The target is a protein from Xanthomonadales annotated as containing an antitoxin Xre/MbcA/ParS-like toxin-binding domain, and the sequence used here may be just one domain of it.

Target sequence: MLADLARQARAARGELQAAQETFARRALALYETLRIVDDSLVQLATHVLGNSVIASAWFSSRNHHLNQRSPLEVLMVGDREAVVNELMRLEHGVY

The site is largely helical. One stretch of the target runs from E15 and L16, past the positively charged R25 and R26, to the nonpolar L30, L34 and V37. Another supplies L72, E73, M76 and V77, with R62 on a nearby loop. The binder is a 64-residue minibinder that meets this surface with two helices.

Starting binder: SKREMILFLKVAIKEYEEIIEEFRQILESMKEEGSPSAEAIEELIKELEEVVEFLKRVLREKES

This is the structural model for those sequences.
């Protein structure tokens, strides 16, 4: 999502950078709230993806391996296992 | 707990609505300038609106 914005945005880079920054800021704020509710999932995602800025954006972004749903959406329907399985796939290549 | 997840869900809806509002402001600026990237932002807003509608459905189910 954000990378696609940047590629499409040559003529409007400043405005698309502002959109990317808005999304990242709010995704991180939401991720910190999620840490209170499900600390172990947040710790896993941060570990697998390297840092909370990257992990928070991942959590709020559509994911091809989750049927074009974000991990947030998948978690909200109660399928925590699918989110964990995707993180394990990213870390180890197959799960 | 269920209460914590309901509160988190409400926060998520609010945060996404704020993103949409800020994206709409950016879109208006892009349209005023004739930016070729306005369509990309429109598509992102549509995607975010779909997420918000989904989250609101989940919230209604949890509170009913």

Nothing here is measured: the structures are predictions, and every binding outcome is inferred from them. Each round edits the baseline, meaning the best design so far.

## Round 1: A40→M and F54→I

With A40→M and F54→I, both in helix 2, the design scores below the baseline. M40 gains only a glancing contact with target L16. F54 rests against target E73 and V77, whereas I54 reaches only E73, and binder V51 loses its own contact with E73. Reduced coverage may explain the drop, though neither edit is tested alone. Both are discarded.

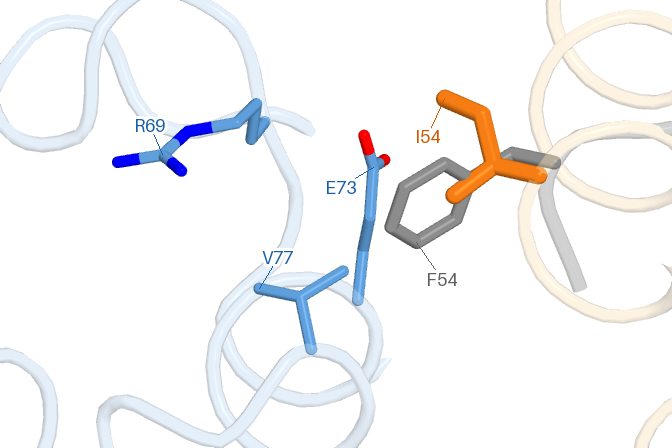
F54→I, with the old side chain in gray, the new one in orange, and target R69, E73 and V77 in blue. Only one of the repeated predictions is pictured each time, with dashes for its possible hydrogen bonds; only those that persist from model to model count as bonds in the text.

## Round 2: F54→Y and V58→A

The helix 2 pair F54→Y and V58→A comes out far behind in the prediction. In the baseline, F54 covers target E73 and V77, and V58 meets target M76. The edits add a hydroxyl and trim nonpolar surface, but the variant cannot be placed reliably, so its contacts are unknown. The starting design stays.

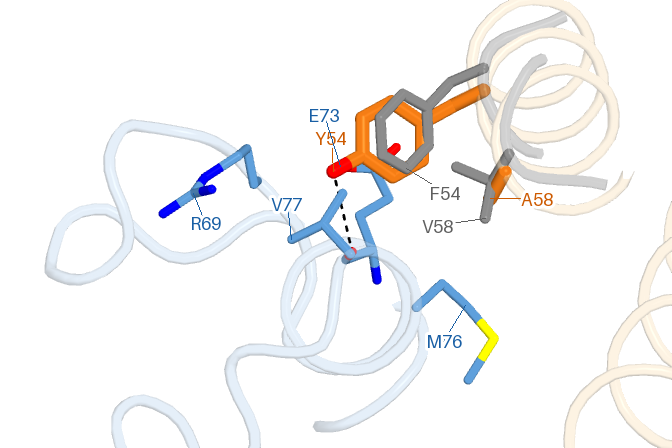
F54→Y and V58→A beside target R69, E73, M76 and V77.

## Round 3: S29→K and E47→A

Combining S29→K in helix 1 with E47→A in helix 2 is predicted to strengthen binding. Position 29 trades a hydrogen bond to target E15 for a light touch, and position 47 gives up most of its contact with target R62. The gains lie elsewhere: binder A12 and L55 now meet target L72, and binder Y16 meets target S60. The helices may settle differently, and lysine may suit the acidic E15, but credit cannot be divided. Both edits enter the baseline.

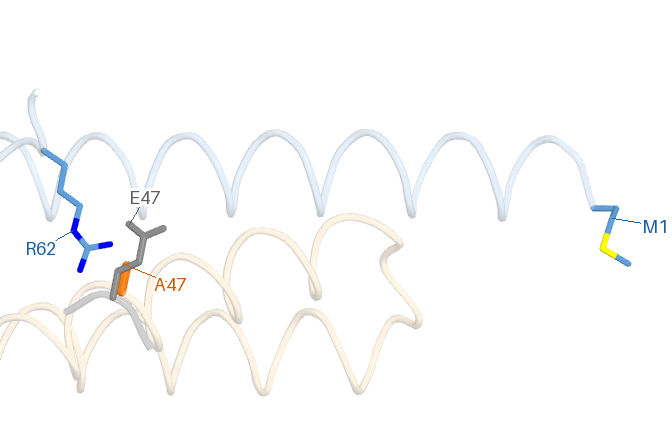
E47→A with target M1 and R62.

## Round 4: I26→R

Predicted binding is weaker after I26→R in helix 1. The isoleucine lies across target E15, A18 and A19. Arginine keeps both alanine contacts and forms a salt bridge to E15, as does binder K29, but binder F23 loses target T22 and binder S37 loses target L16. The charge pairs apparently fail to make up for a compact nonpolar fit, and I26 stays.

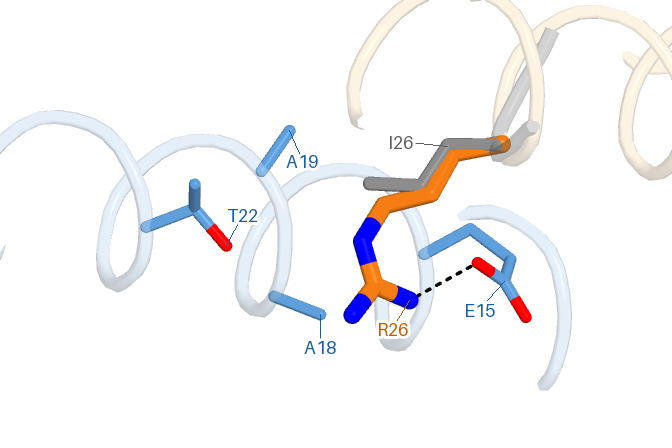
I26→R among target E15, A18, A19 and T22.

## Round 5: M5→S and K29→M

M5→S and K29→M, near opposite ends of helix 1, together score far below the baseline. M5 normally lies against target V37 and M76, while K29 only grazes target E15. A small polar serine would plausibly leave the nonpolar patch uncovered, but there is no dependable model of the complex to confirm this. Neither edit is kept.

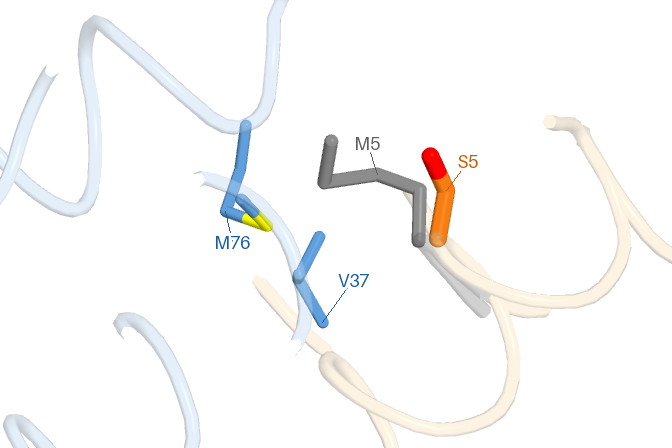
M5→S next to target V37 and M76.

## Round 6: F8→Y and A47→M

F8→Y in helix 1 and A47→M in helix 2 are together predicted to weaken binding greatly. F8 nestles among target L30, T33, L34, L72 and M76, whereas A47 just brushes target R62. Burying a hydroxyl among mostly nonpolar groups is costly, which makes Y8 a suspect, although the variant's placement is uncertain and M47 may contribute. The baseline stands.

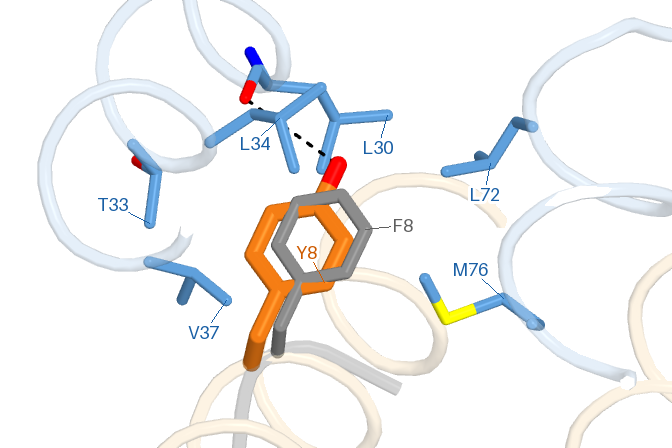
F8→Y amid target L30, T33, L34, V37, L72 and M76.

## Round 7: F54→Y

On its own, F54→Y falls far behind the baseline in the prediction. The phenylalanine's contacts with target E73 and V77 give way to a complex too uncertain to interpret. Perhaps the extra hydroxyl has no room or no suitable partner. The edit is dropped, and it could account for round 2 without any help from V58→A.

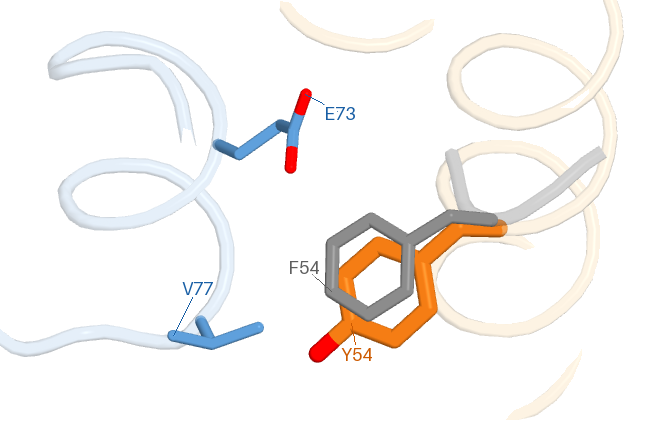
F54→Y beside target E73 and V77.

## Round 8: A47→W

Predicted binding is stronger with A47→W. Where alanine hardly reaches target R62, the broad indole ring lies against S61, R62 and S70 in the target's loops. Binder Y16 swaps its packing against target S60 for a hydrogen bond to that residue's backbone, and binder F54 gains target M76, while binder A12 and L55 lose target L72. Wider loop coverage probably outweighs those losses. W47 joins the baseline.

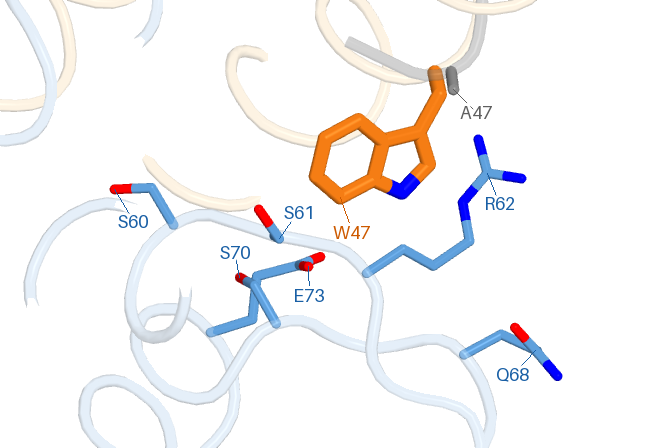
A47→W with target S60, S61, R62, Q68, S70 and E73.

## Round 9: K29→A and W47→L

The design carrying K29→A and W47→L scores far below the baseline. Alanine retains little of the lysine's contact with target E15. Leucine loses target S61 and S70 and only skims R62, and the hydrogen bond from binder Y16 disappears. This fits a preference for a broad ring at 47, though K29→A may share the blame. Both edits are set aside.

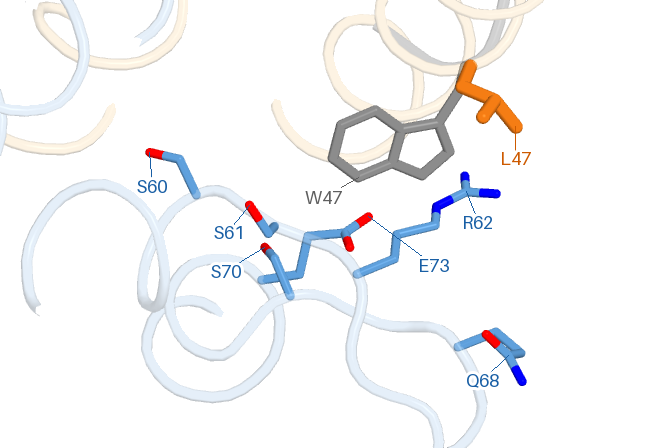
W47→L with target S60, S61, R62, Q68, S70 and E73.

## Round 10: I19→T and S35→Y

With I19→T in helix 1 and S35→Y in the binder's loop, predicted binding is much weaker. Y35 extends a faint contact with target A12 into packing across A11, A12 and E15. However, I19 sits against target F23 and R26, and T19 merely grazes target T22 and R26. Losing nonpolar bulk mid-interface may cost more than the edge gains. Neither edit carries forward.

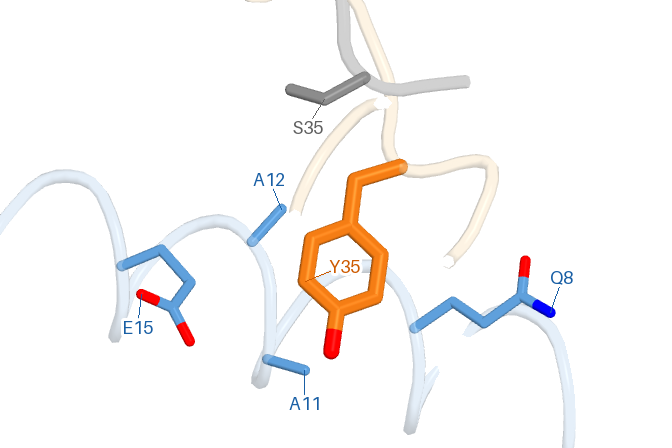
S35→Y near target Q8, A11, A12 and E15.

## Round 11: E33→D and F54→H

E33→D in helix 1 and F54→H in helix 2 together come out ahead in the prediction. D33 now touches target E15, although their negative charges remain close. H54 gives up target M76 and V77, but reaches R69 and hydrogen-bonds to E73, while binder L55 gains target L72 and E73. Histidine may offer a polar partner without tyrosine's length, though its share of the gain is not isolated. The baseline takes both edits.

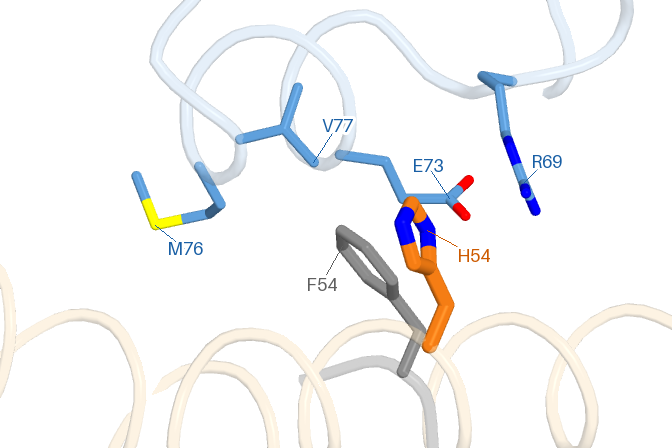
F54→H beside target R69, E73, M76 and V77.

## Round 12: S37→Y and H54→F

S37→Y and H54→F, both in helix 2, leave predicted binding about the same. Y37 covers target A12 and L16, where serine only brushes L16. F54 regains target M76 and V77 but loses R69 and the hydrogen bond to E73. The edits may cancel or may each matter little, so histidine's advantage remains unproven. The baseline keeps S37 and H54.

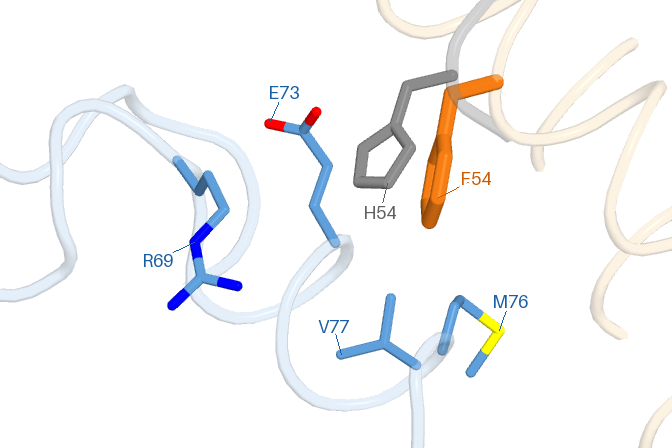
H54→F beside target R69, E73, M76 and V77.

## Round 13: I41→V

I41→V in helix 2 scores about level with the baseline. Isoleucine scarcely reaches target A19, and the shorter valine makes no consistent target contact, so there seems little to lose here. I41 is retained.

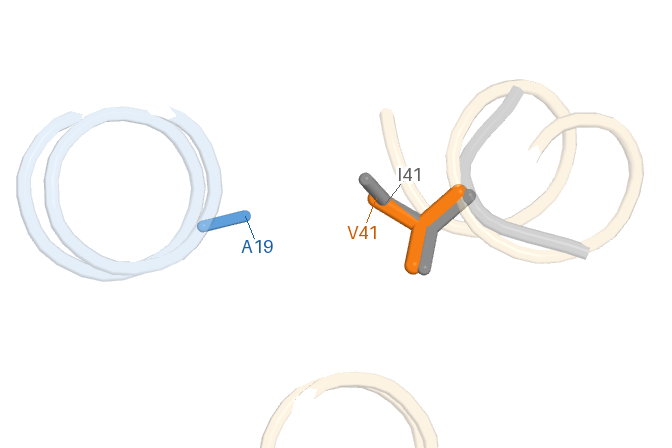
I41→V near target A19.

## Round 14: F8→A and I26→T

The helix 1 edits F8→A and I26→T are predicted to weaken binding sharply. F8 spans target L30, T33, L34, V37, L72 and M76, of which alanine keeps only M76. T26 holds target E15 but loses A18 and A19. Both nonpolar patches are thus stripped at once, and a new salt bridge from binder E43 to target R62 evidently cannot compensate. The baseline is unchanged.

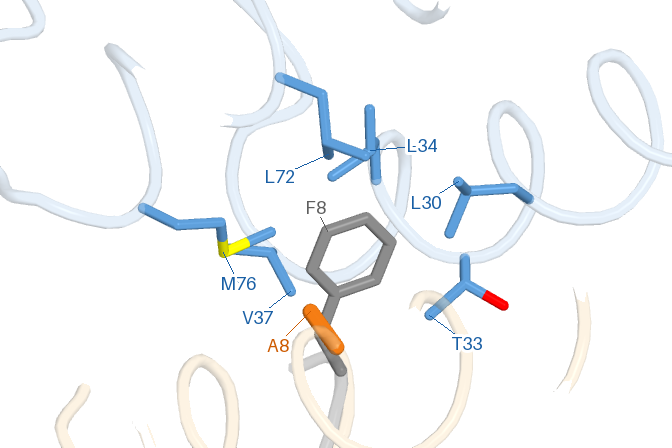
F8→A amid target L30, T33, L34, V37, L72 and M76.

## Round 15: F23→D and W47→L

Pairing F23→D in helix 1 with W47→L puts the design far behind in the prediction. In the baseline, binder F23 covers target A19 and T22, and W47 covers target S61, R62 and S70. No trustworthy arrangement emerges for the variant. A charge facing A19 is plausibly costly, but L47 also features in round 9's drop, so the cause is unresolved. Both rings stay.

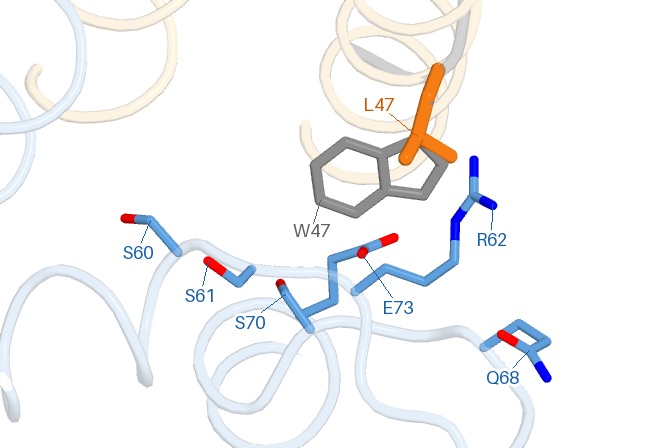
W47→L, with the variant laid onto the earlier design's pose, near target S60, S61, R62, Q68, S70 and E73.

## Round 16: Y16→F

Predicted binding is essentially unchanged by Y16→F in helix 1. Tyrosine touches target L30 and S60 and hydrogen-bonds to S60, while phenylalanine touches S60 and L72 without that bond. The hydroxyl therefore appears dispensable, though the baseline keeps Y16.

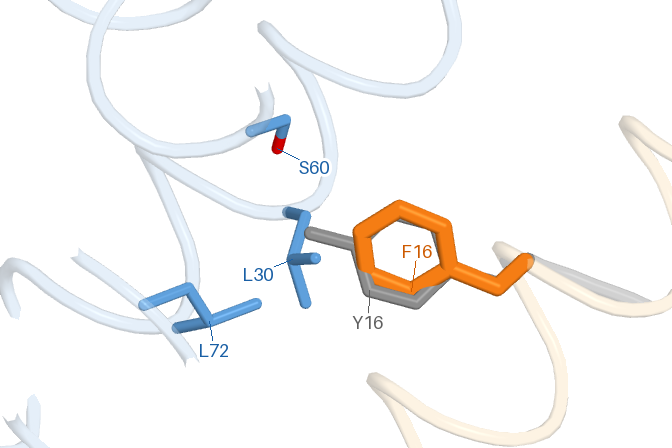
Y16→F with target L30, S60 and L72.

## The final design and what the target favors

The best design is the one from round 11, carrying S29→K, E33→D, E47→W and F54→H relative to the start. It scores far above the starting design, and its interface is predicted with confidence.

Final binder: SKREMILFLKVAIKEYEEIIEEFRQILEKMKEDGSPSAEAIEELIKWLEEVVEHLKRVLREKES

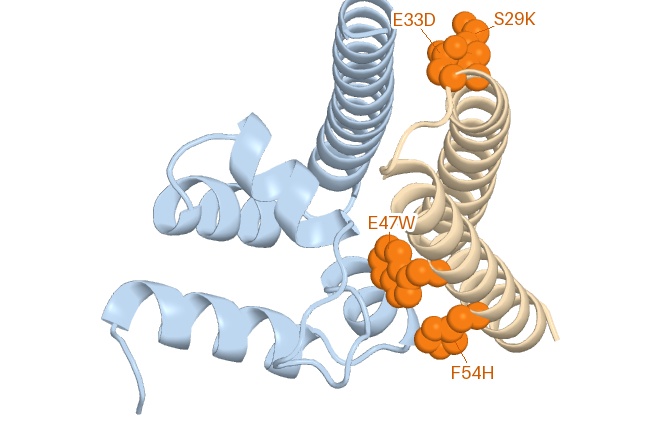
The final complex, with the target in pale blue, the binder in pale orange and side chains that differ from the start as orange spheres.

The predictions favor a nonpolar stripe along binder helix 1: F8 in the patch around target L30, L34 and M76, M5 beside it, then I19, F23 and I26. Most of that evidence comes from paired edits. Binder E15 and E22 form salt bridges to target R26, with E22 also reaching R25, though neither is tested. Position 16 accepts tyrosine or phenylalanine.

On helix 2, the clearest modelled gain comes from tryptophan at 47, spread across the target's loops. Position 54 suits histidine or phenylalanine against target E73, while binder L55 and V58 cover target M76.

The predictions argue against tyrosine at 54 and arginine at 26 and, less directly, against leucine at 47 or making the helix 1 stripe smaller or more polar. In these models, an added salt bridge or edge contact does not rescue a design that gives up its central nonpolar packing.